# Shaping a nanobody around a target phenylalanine

A phenylalanine on a helix lies at the heart of this site on a GIY-YIG catalytic domain-containing protein from Oxalobacteraceae. The binder is a 125-residue nanobody. Every structure and binding change here is a computational prediction, not an observation.

Target sequence: MKQANSRKAELKAAYKLSPPPAGVVVIRHIGSGRALIEASRNPEGLLNRHRFQLGFGQHRYAALQADWRRDGAAAFDCAVVETLEPSSDPAVDAEAELAALLARHLQGCARGAANSYL

Starting binder: QVQLVESGGGSVQAGGSLRLSCAASGQTLSDLIVGWFRQAPGKEREGVAALLWSLGLTYYADSVKGRFTVSLDNAKNTVYLQMNSLKPEDTALYYCAAKGLEMLAEAGLVAWQYWGQGTQVTVSA

In silico complex, binder last:
């Protein structure tokens, strides 16, 4: 019993080291609605990278960094908004599926638009 | 509670290299967010590089990207800044700093909880 539970914990630890499902992340300025929307094969990792860069004060998207510095991290909603279900079908093109998912989330927040940080 | 001590500063000609060290006591640097900052005369203190060891994240200011490398030696509880291809513009007082993981997203110098005394780097043309 104890050895079976320890092995389950070891398998859970190994699984946590595996990449999570691909998905779309959003960083949204709550007061303005302006957002950064991006796709990633590791969406939680991408959010942590953004938080890390924004906390350091030199994020590549200057408007996002300026709003973040002015209003603080609590003024933003940072989330993985959708993930792809893993597929066993070898005909499924995971990159195309992720691009399509991103395209749907970019409707209403297009690159270059005033409500986008891209 | 955490003490940070920088070393390795000095004078070097443009194109040269230096390696700064920041030895820590009180807490393990691999459990913290570690940053290198610099302040040139008449300028504000600016971030240069940062390391979040537990998540494998590094960050570099655009002005040093490709030339500087941050790393950590867990056994010595010491973070390093390897500075290559140094330019006169890199002349500054360099500081090691650290903050807890709870401050991950908090911007601004006030979020950095622990600071070293600084070590001078001077790059002559």
């Amino acid at each position: 019993m104890k050895q079976a539970n320890s092995r389950k914990a070891e398998l859970k630890a190994a699984y946590k080291l595996s990449p999570p499902p691909a998905g779309v992340v959003v960083i949204r300025h709550i007061g303005s609605g302006r957002a950064l929307i991006e796709a990633s094969r590791n969406p939680e990792g991408l959010l942590n990278r953004h938080r890390f860069q924004l906390g350091f004060g030199q994020h590549r998207y200057a408007a996002l960094q300026a709003d973040w510095r002015r209003d603080g991290a609590a003024a933003f909603d940072c989330a993985v908004v959708e993930t792809l279900e893993p597929s066993s079908d070898p005909a499924v093109d995971a990159e195309a599926e992720l691009a399509a998912l991103l395209a749907r989330h970019l409707q209403g927040c297009a690159r270059g638009a005033a409500n986008s940080y891209l | 509670q955490v003490q940070l001590v920088e070393s390795g500063g000095g004078s070097v000609q443009a194109g040269g290299s230096l390696r700064l060290s920041c030895a820590a006591s009180g807490q393990t640097l691999s459990d913290l967010i570690v940053g290198w900052f610099r302040q040139a005369p008449g300028k504000e203190r600016e971030g240069v590089a940062a390391l979040l060891w537990s998540l494998g994240l590094t960050y570099y200011a655009d002005s040093v990207k490709g030339r500087f490398t941050v790393s950590l030696d867990n056994a010595k509880n010491t973070v390093y800044l390897q500075m290559n291809s140094l330019k006169p513009e890199d002349t500054a007082l360099y500081y090691c700093a650290a903050k807890g993981l709870e401050m991950l997203a908090e911007a601004g110098l006030v979020a950095w909880q622990y600071w070293g005394q600084g070590t001078q780097v001077t790059v002559s043309a």

Numbering is sequential along each chain, without an antibody scheme. Initially, all three binding loops (CDRs) meet that phenylalanine, target F52, and CDR3 also reaches target W68. Each trial changes residues of the running best binder.

## Trial 1

The changes are I33->H/L51->H/K99->L, one per CDR. I33 rests on target F52, while L51 and K99 graze target F52 and G55, respectively. This binder is predicted to fall far short of the starting design. No reliable pose emerges, so contacts cannot explain the loss.

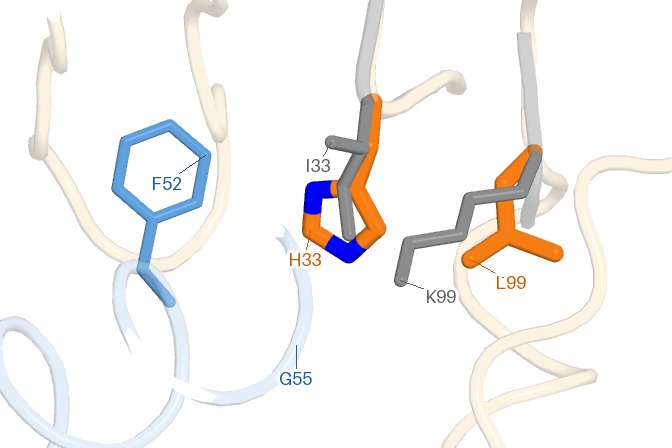
I33->H/K99->L overlaid on the earlier pose, with old side chains gray, new ones orange, and target F52 and G55 blue. Throughout, dashed lines are the polar contacts of just the one model drawn; some don't hold up in repeat predictions, and the text doesn't count them.

## Trial 2

In L55->P/L104->Y, CDR2's L55 starts against target N48, and CDR3's L104 against target R51 and F52. The prediction flags a possible affinity loss. Y104 adds target L11 and a hydrogen bond to the N48 backbone, but P55 trades N48 for target Y15, and binder L57 leaves target R49. Proline may distort CDR2.

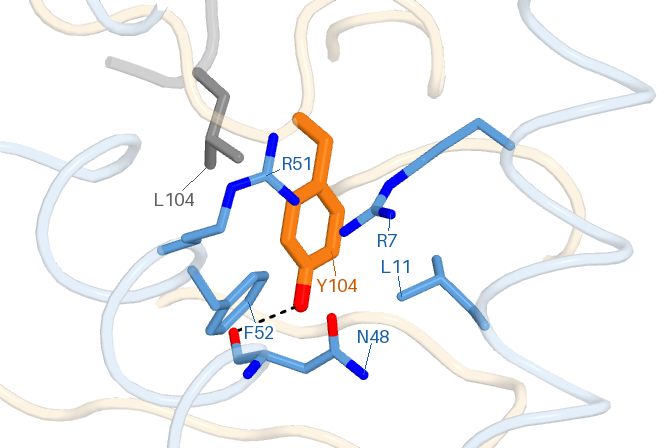
L104->Y with target L11, N48, R51 and F52.

## Trial 3

L57->D/G108->N changes a CDR2 leucine lying on target R49 and F52, and a CDR3 glycine skimming target G55. With these changes, binding is expected to be much poorer. The pose is uncertain; a carboxylate may be a poor substitute for leucine against an aromatic ring.

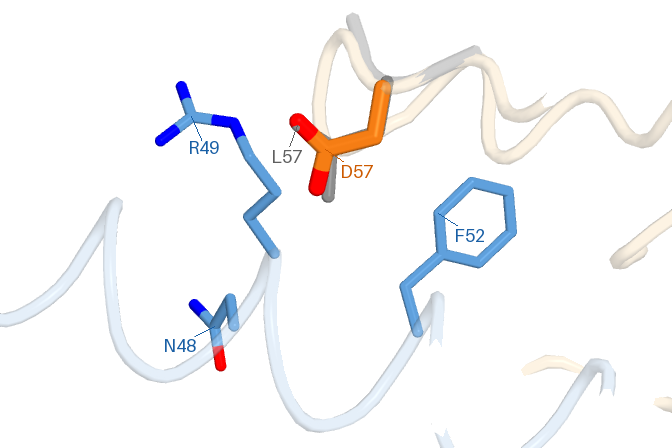
L57->D overlaid on the earlier pose, with target N48, R49 and F52.

## Trial 4

Before A50->P/A107->I, CDR2's A50 nestles against target F52 and F56, and CDR3's A107 brushes target L54, G55 and W68. The model predicts severely impaired binding. It finds no dependable pose, perhaps because proline disturbs the backbone beside the two rings.

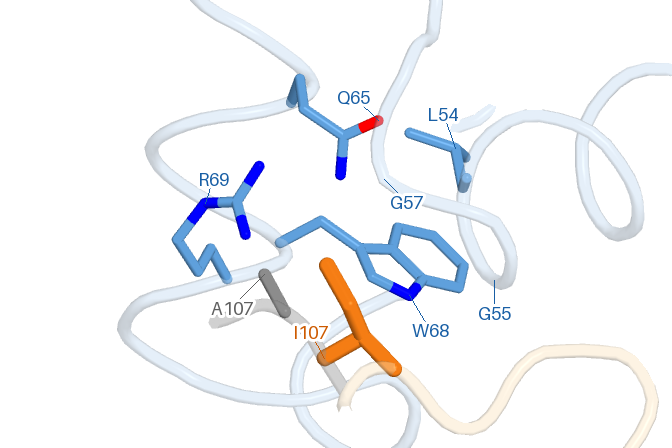
A107->I with target L54, G55, W68 and R69.

## Trial 5

A105->G/A107->L changes two CDR3 alanines. A105 touches target R51 and hydrogen-bonds through its backbone to target W68, which A107 only brushes. This binder is predicted to outperform the running best, and replaces it.

G105 keeps the hydrogen bond, and L107 lies against target G55, W68 and R69. The pose shifts: binder L104 gains target N48, while binder I33, F37 and G47 lose their holds on target F52, F56 and Q58. Glycine may let the loop settle as leucine covers more surface, but neither change is tested alone.

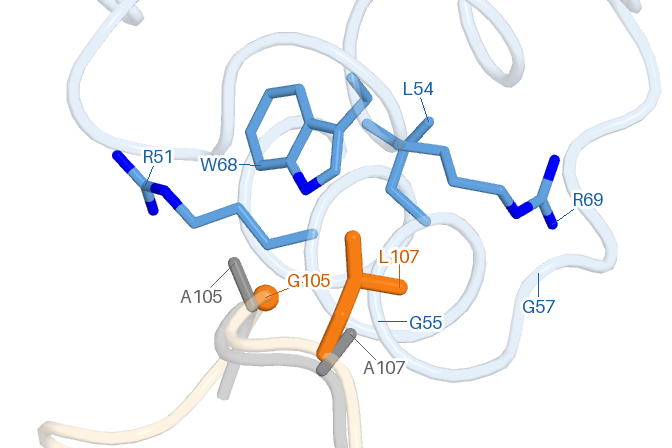
A105->G/A107->L near target R51, W68 and R69, with the old binder overlaid on the new pose.

## Trial 6

L57->I/L104->K/G105->Y alters two leucines flanking target F52 and the glycine bonded to target W68. A large possible affinity loss is flagged by the model. No pose is trustworthy. Lysine may repel target R51, or tyrosine may crowd the loop.

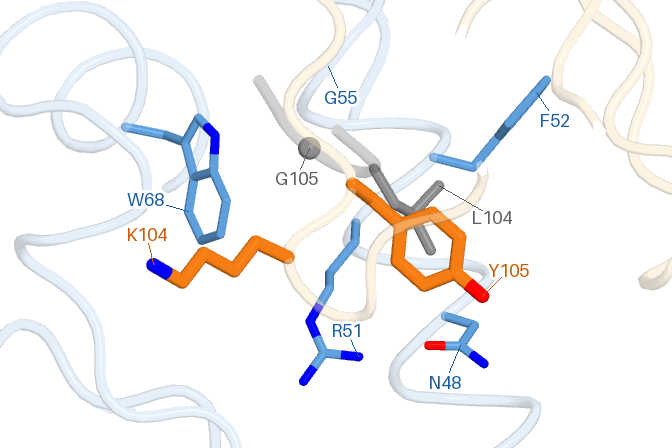
L104->K/G105->Y overlaid on the earlier pose, with target R51, F52 and W68.

## Trial 7

Next comes W53->S/Y59->E/L104->I. In CDR2, W53 currently touches target K2 and R7, and Y59 meets target F52, F56 and Q58. L104 covers target N48, R51 and F52. If these changes are made, binding is expected to be better, so all three carry forward.

The pose shifts again. S53 has no lasting contact, I104 keeps leucine's partners, and E59 lies along both target phenylalanines while hydrogen-bonding to target Q53. Binder A50 regains target F52, and binder W112 leaves target F56. The new hydrogen bond plausibly contributes.

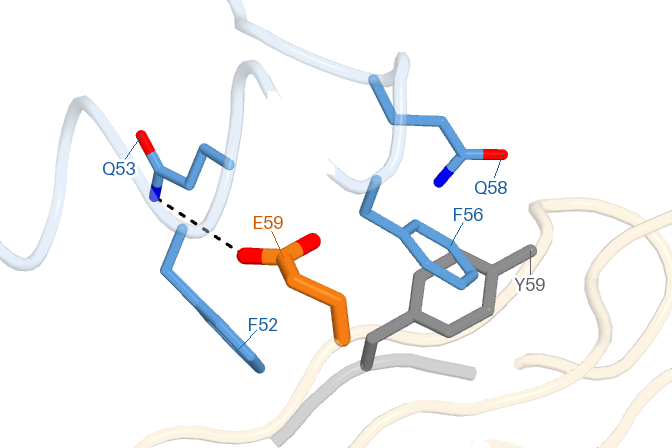
Y59->E with target F52, Q53, F56 and Q58.

## Trial 8

In L51->F/G105->S, L51 hardly reaches target F52, and G105 bonds to target W68. Computed binding is impaired. F51 stays peripheral, and S105 keeps the bond while pressing on target R51 and W68, but binder I104 loses target N48. Even a small side chain at 105 may displace its neighbor.

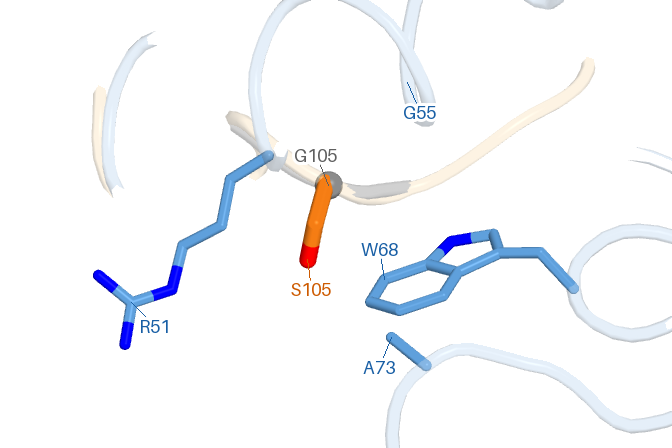
G105->S near target R51 and W68, with the old binder overlaid on the new pose.

## Trial 9

L52->R/T58->W/E59->M lies within CDR2, where L52 leans on target F52, T58 grazes it, and E59 bonds to target Q53. This variant underperforms the running best in predicted binding. R52 and W58 add no partners, and binder I104 loses target N48. M59 reaches target Q58 but lacks the hydrogen bond, a possible cost.

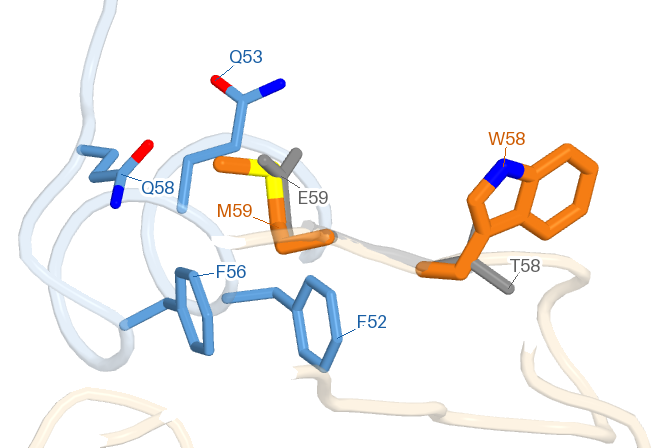
T58->W/E59->M with target F52, Q53, F56 and Q58.

## Trial 10

L52->Y/T58->I/L107->Y revisits the pair beside target F52, along with L107, now against target G55 and R69. The model flags a possible affinity gain, and this becomes the running best.

Y52 stays on target F52, I58 remains marginal, Y107 meets target G57 and R69, and binder L57 gains target N48. Aromatic rings pair well with both phenylalanine and arginine, so either tyrosine could help.

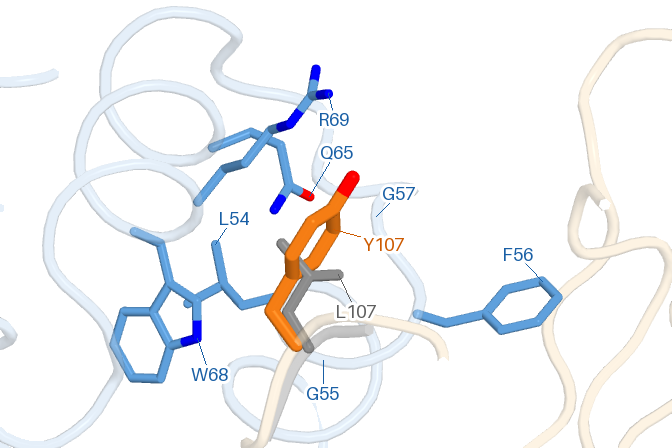
L107->Y with target G55, G57, W68 and R69.

## Trial 11

L55->R/E59->D/G105->N changes the partners of target N48, Q53 and W68, respectively. Binding is then expected to be far poorer. Without a credible pose the cause is unclear, though aspartate may be too short to reach Q53.

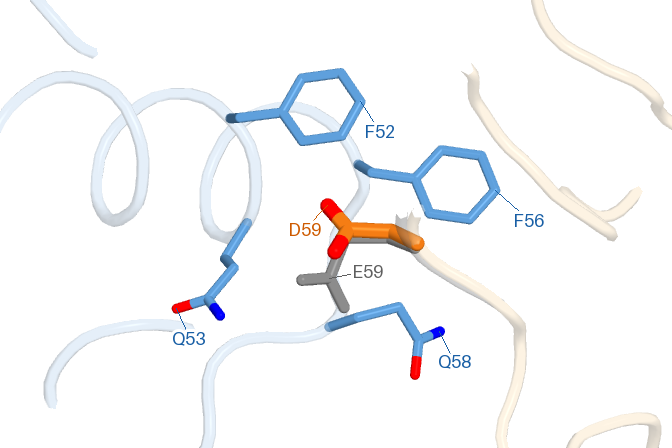
E59->D overlaid on the earlier pose, with target F52, Q53 and F56.

## Trial 12

Before A50->L/Y107->R, A50 sits against target F52 and F56, and Y107 against target G57 and R69. The model reports greatly impaired binding. R107 touches target G55, W68 and R69, bringing like charges together. L50 keeps both rings, but binder L55 and L57 lose target N48, and E59 fits less closely against target Q53. Repulsion and crowding may both contribute.

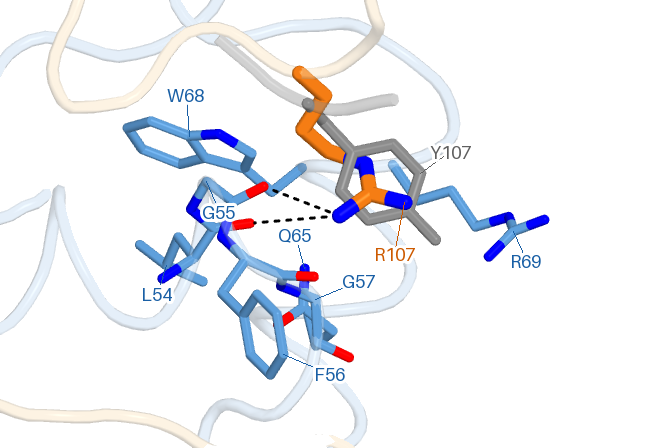
Y107->R with target G55, G57, W68 and R69.

## Trial 13

L51->P/G108->K replaces residues that only skim target F52 and G55. This binder is predicted to trail the running best by a wide margin. Its placement is unresolved. Proline may disrupt the strand leading into CDR2, and position 108 may need glycine's flexibility.

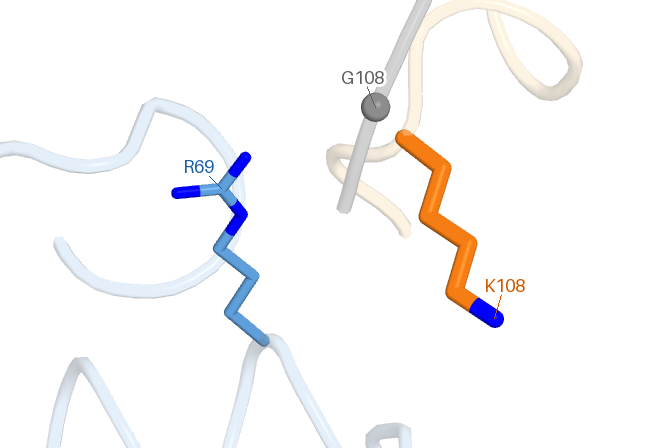
G108->K overlaid on the earlier pose, with target R69.

## Trial 14

In I33->L/Y107->E, CDR1's I33 now scarcely meets target F52, while Y107 covers target G57 and R69. The prediction signals a possible affinity loss. Yet L33 settles onto F52, and E107 touches target G55 and forms a salt bridge with R69. Charge pairing may not replace a broad ring.

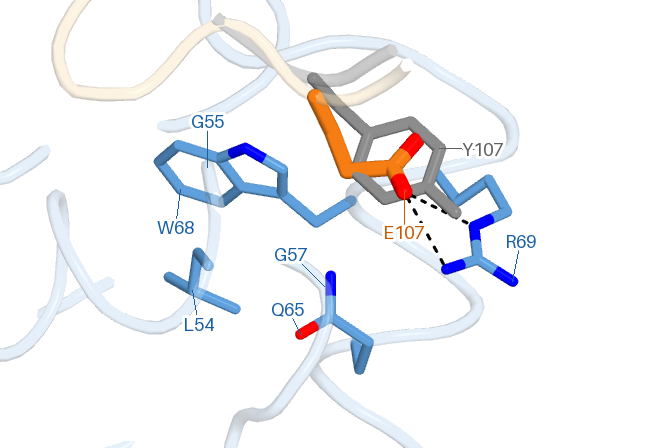
Y107->E with target G55, G57 and R69.

## Trial 15

E106->L/Y107->K changes that same tyrosine and its CDR3 neighbor, which lightly touches target G55 and A73. Once these changes are made, much poorer binding is expected. No convincing pose results, although repulsion between lysine and target R69 is plausible.

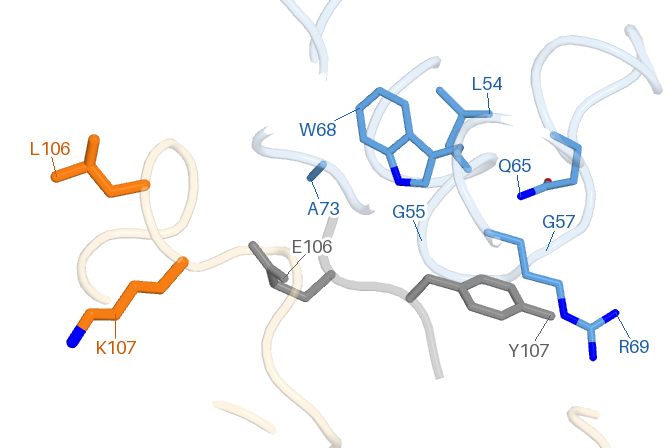
E106->L/Y107->K overlaid on the earlier pose, with target G55, R69 and A73.

## Trial 16

T28->P/E59->Y/Y107->P alters a CDR1 residue without stable contact, plus the partners of target Q53 and R69. Modelled binding is sharply impaired. P28 stays clear, Y59 hydrogen-bonds to the backbone of target Q58, and P107 meets target W68 and R69 but not G57. Proline may constrain CDR3, and losing the Q53 bond may add to the cost.

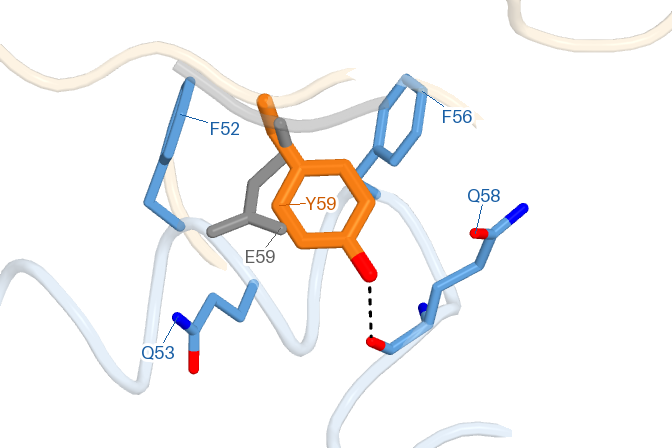
E59->Y with target F52, Q53, F56 and Q58.

## Trial 17

L51->M/E59->S/Y107->L combines the peripheral L51 with those same partners of target Q53 and R69. The resulting binder is predicted to underperform the running best. M51 remains marginal, S59 keeps only target F52, and L107 returns to target G55 and R69. Serine seems too short to do glutamate's work.

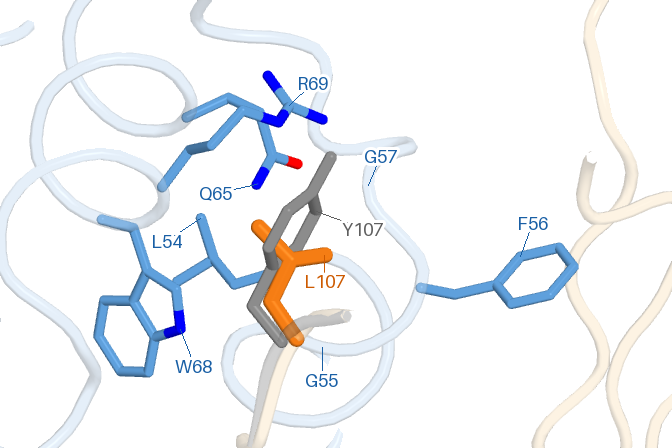
Y107->L with target G55, G57 and R69.

## Trial 18

In Y52->D/L57->E/G105->S, Y52 rests on target F52, L57 spans target N48, R49 and F52, and G105 bonds to target W68. The model flags a possible drop in affinity. D52 hydrogen-bonds to N48, S105 adds target R51, and binder I33 regains F52, but E57 and binder I104 lose N48. These CDR2 positions may suit uncharged side chains better.

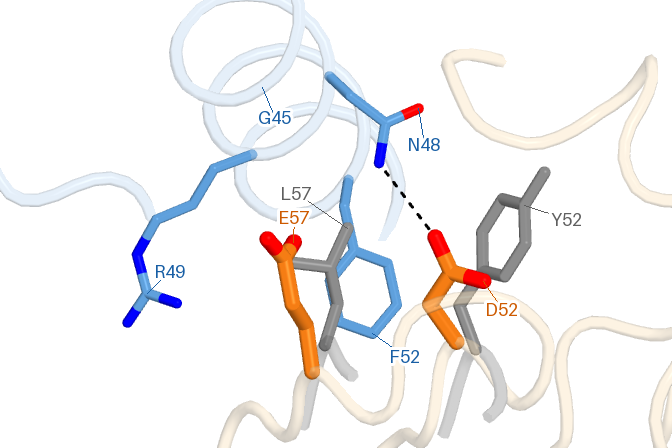
Y52->D/L57->E with target N48, R49 and F52.

## What this target wants

The best design comes from trial 10 and is predicted to bind far better than the start. It carries L52->Y/W53->S/T58->I/Y59->E/L104->I/A105->G/A107->Y.

Final binder: QVQLVESGGGSVQAGGSLRLSCAASGQTLSDLIVGWFRQAPGKEREGVAALYSSLGLIEYADSVKGRFTVSLDNAKNTVYLQMNSLKPEDTALYYCAAKGLEMIGEYGLVAWQYWGQGTQVTVSA

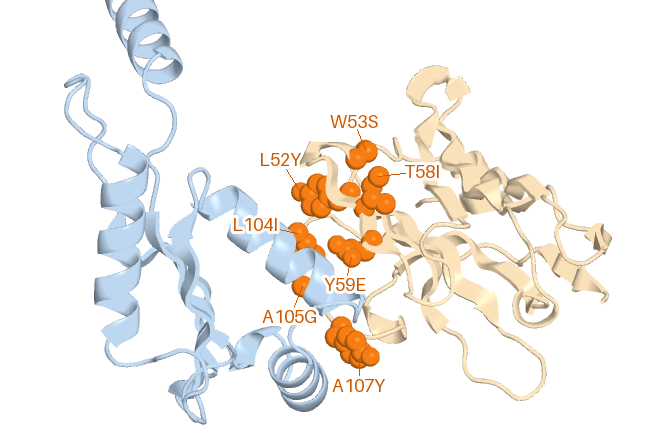
The final complex, with the target pale blue, the binder pale orange and changed side chains as orange spheres.

The predictions favor a mostly hydrophobic cradle around target F52: a small alanine at binder position 50, tyrosine at 52, leucine at 57 and an aliphatic side chain at 104, with L55 alongside on target N48. At 59 they favor glutamate, long enough to touch target F52 and F56 while bonding to Q53. In CDR3 they favor glycine at 105, its backbone bonded to target W68, and tyrosine at 107 against target G57 and R69.

They disfavor proline at the interface, bulk at 50, 105 or 108, acids at 57, and positive charge at 104 or 107, near the target's arginines. Because the changes come in groups, each preference is an inference, and an added hydrogen bond or salt bridge does not guarantee better predicted binding.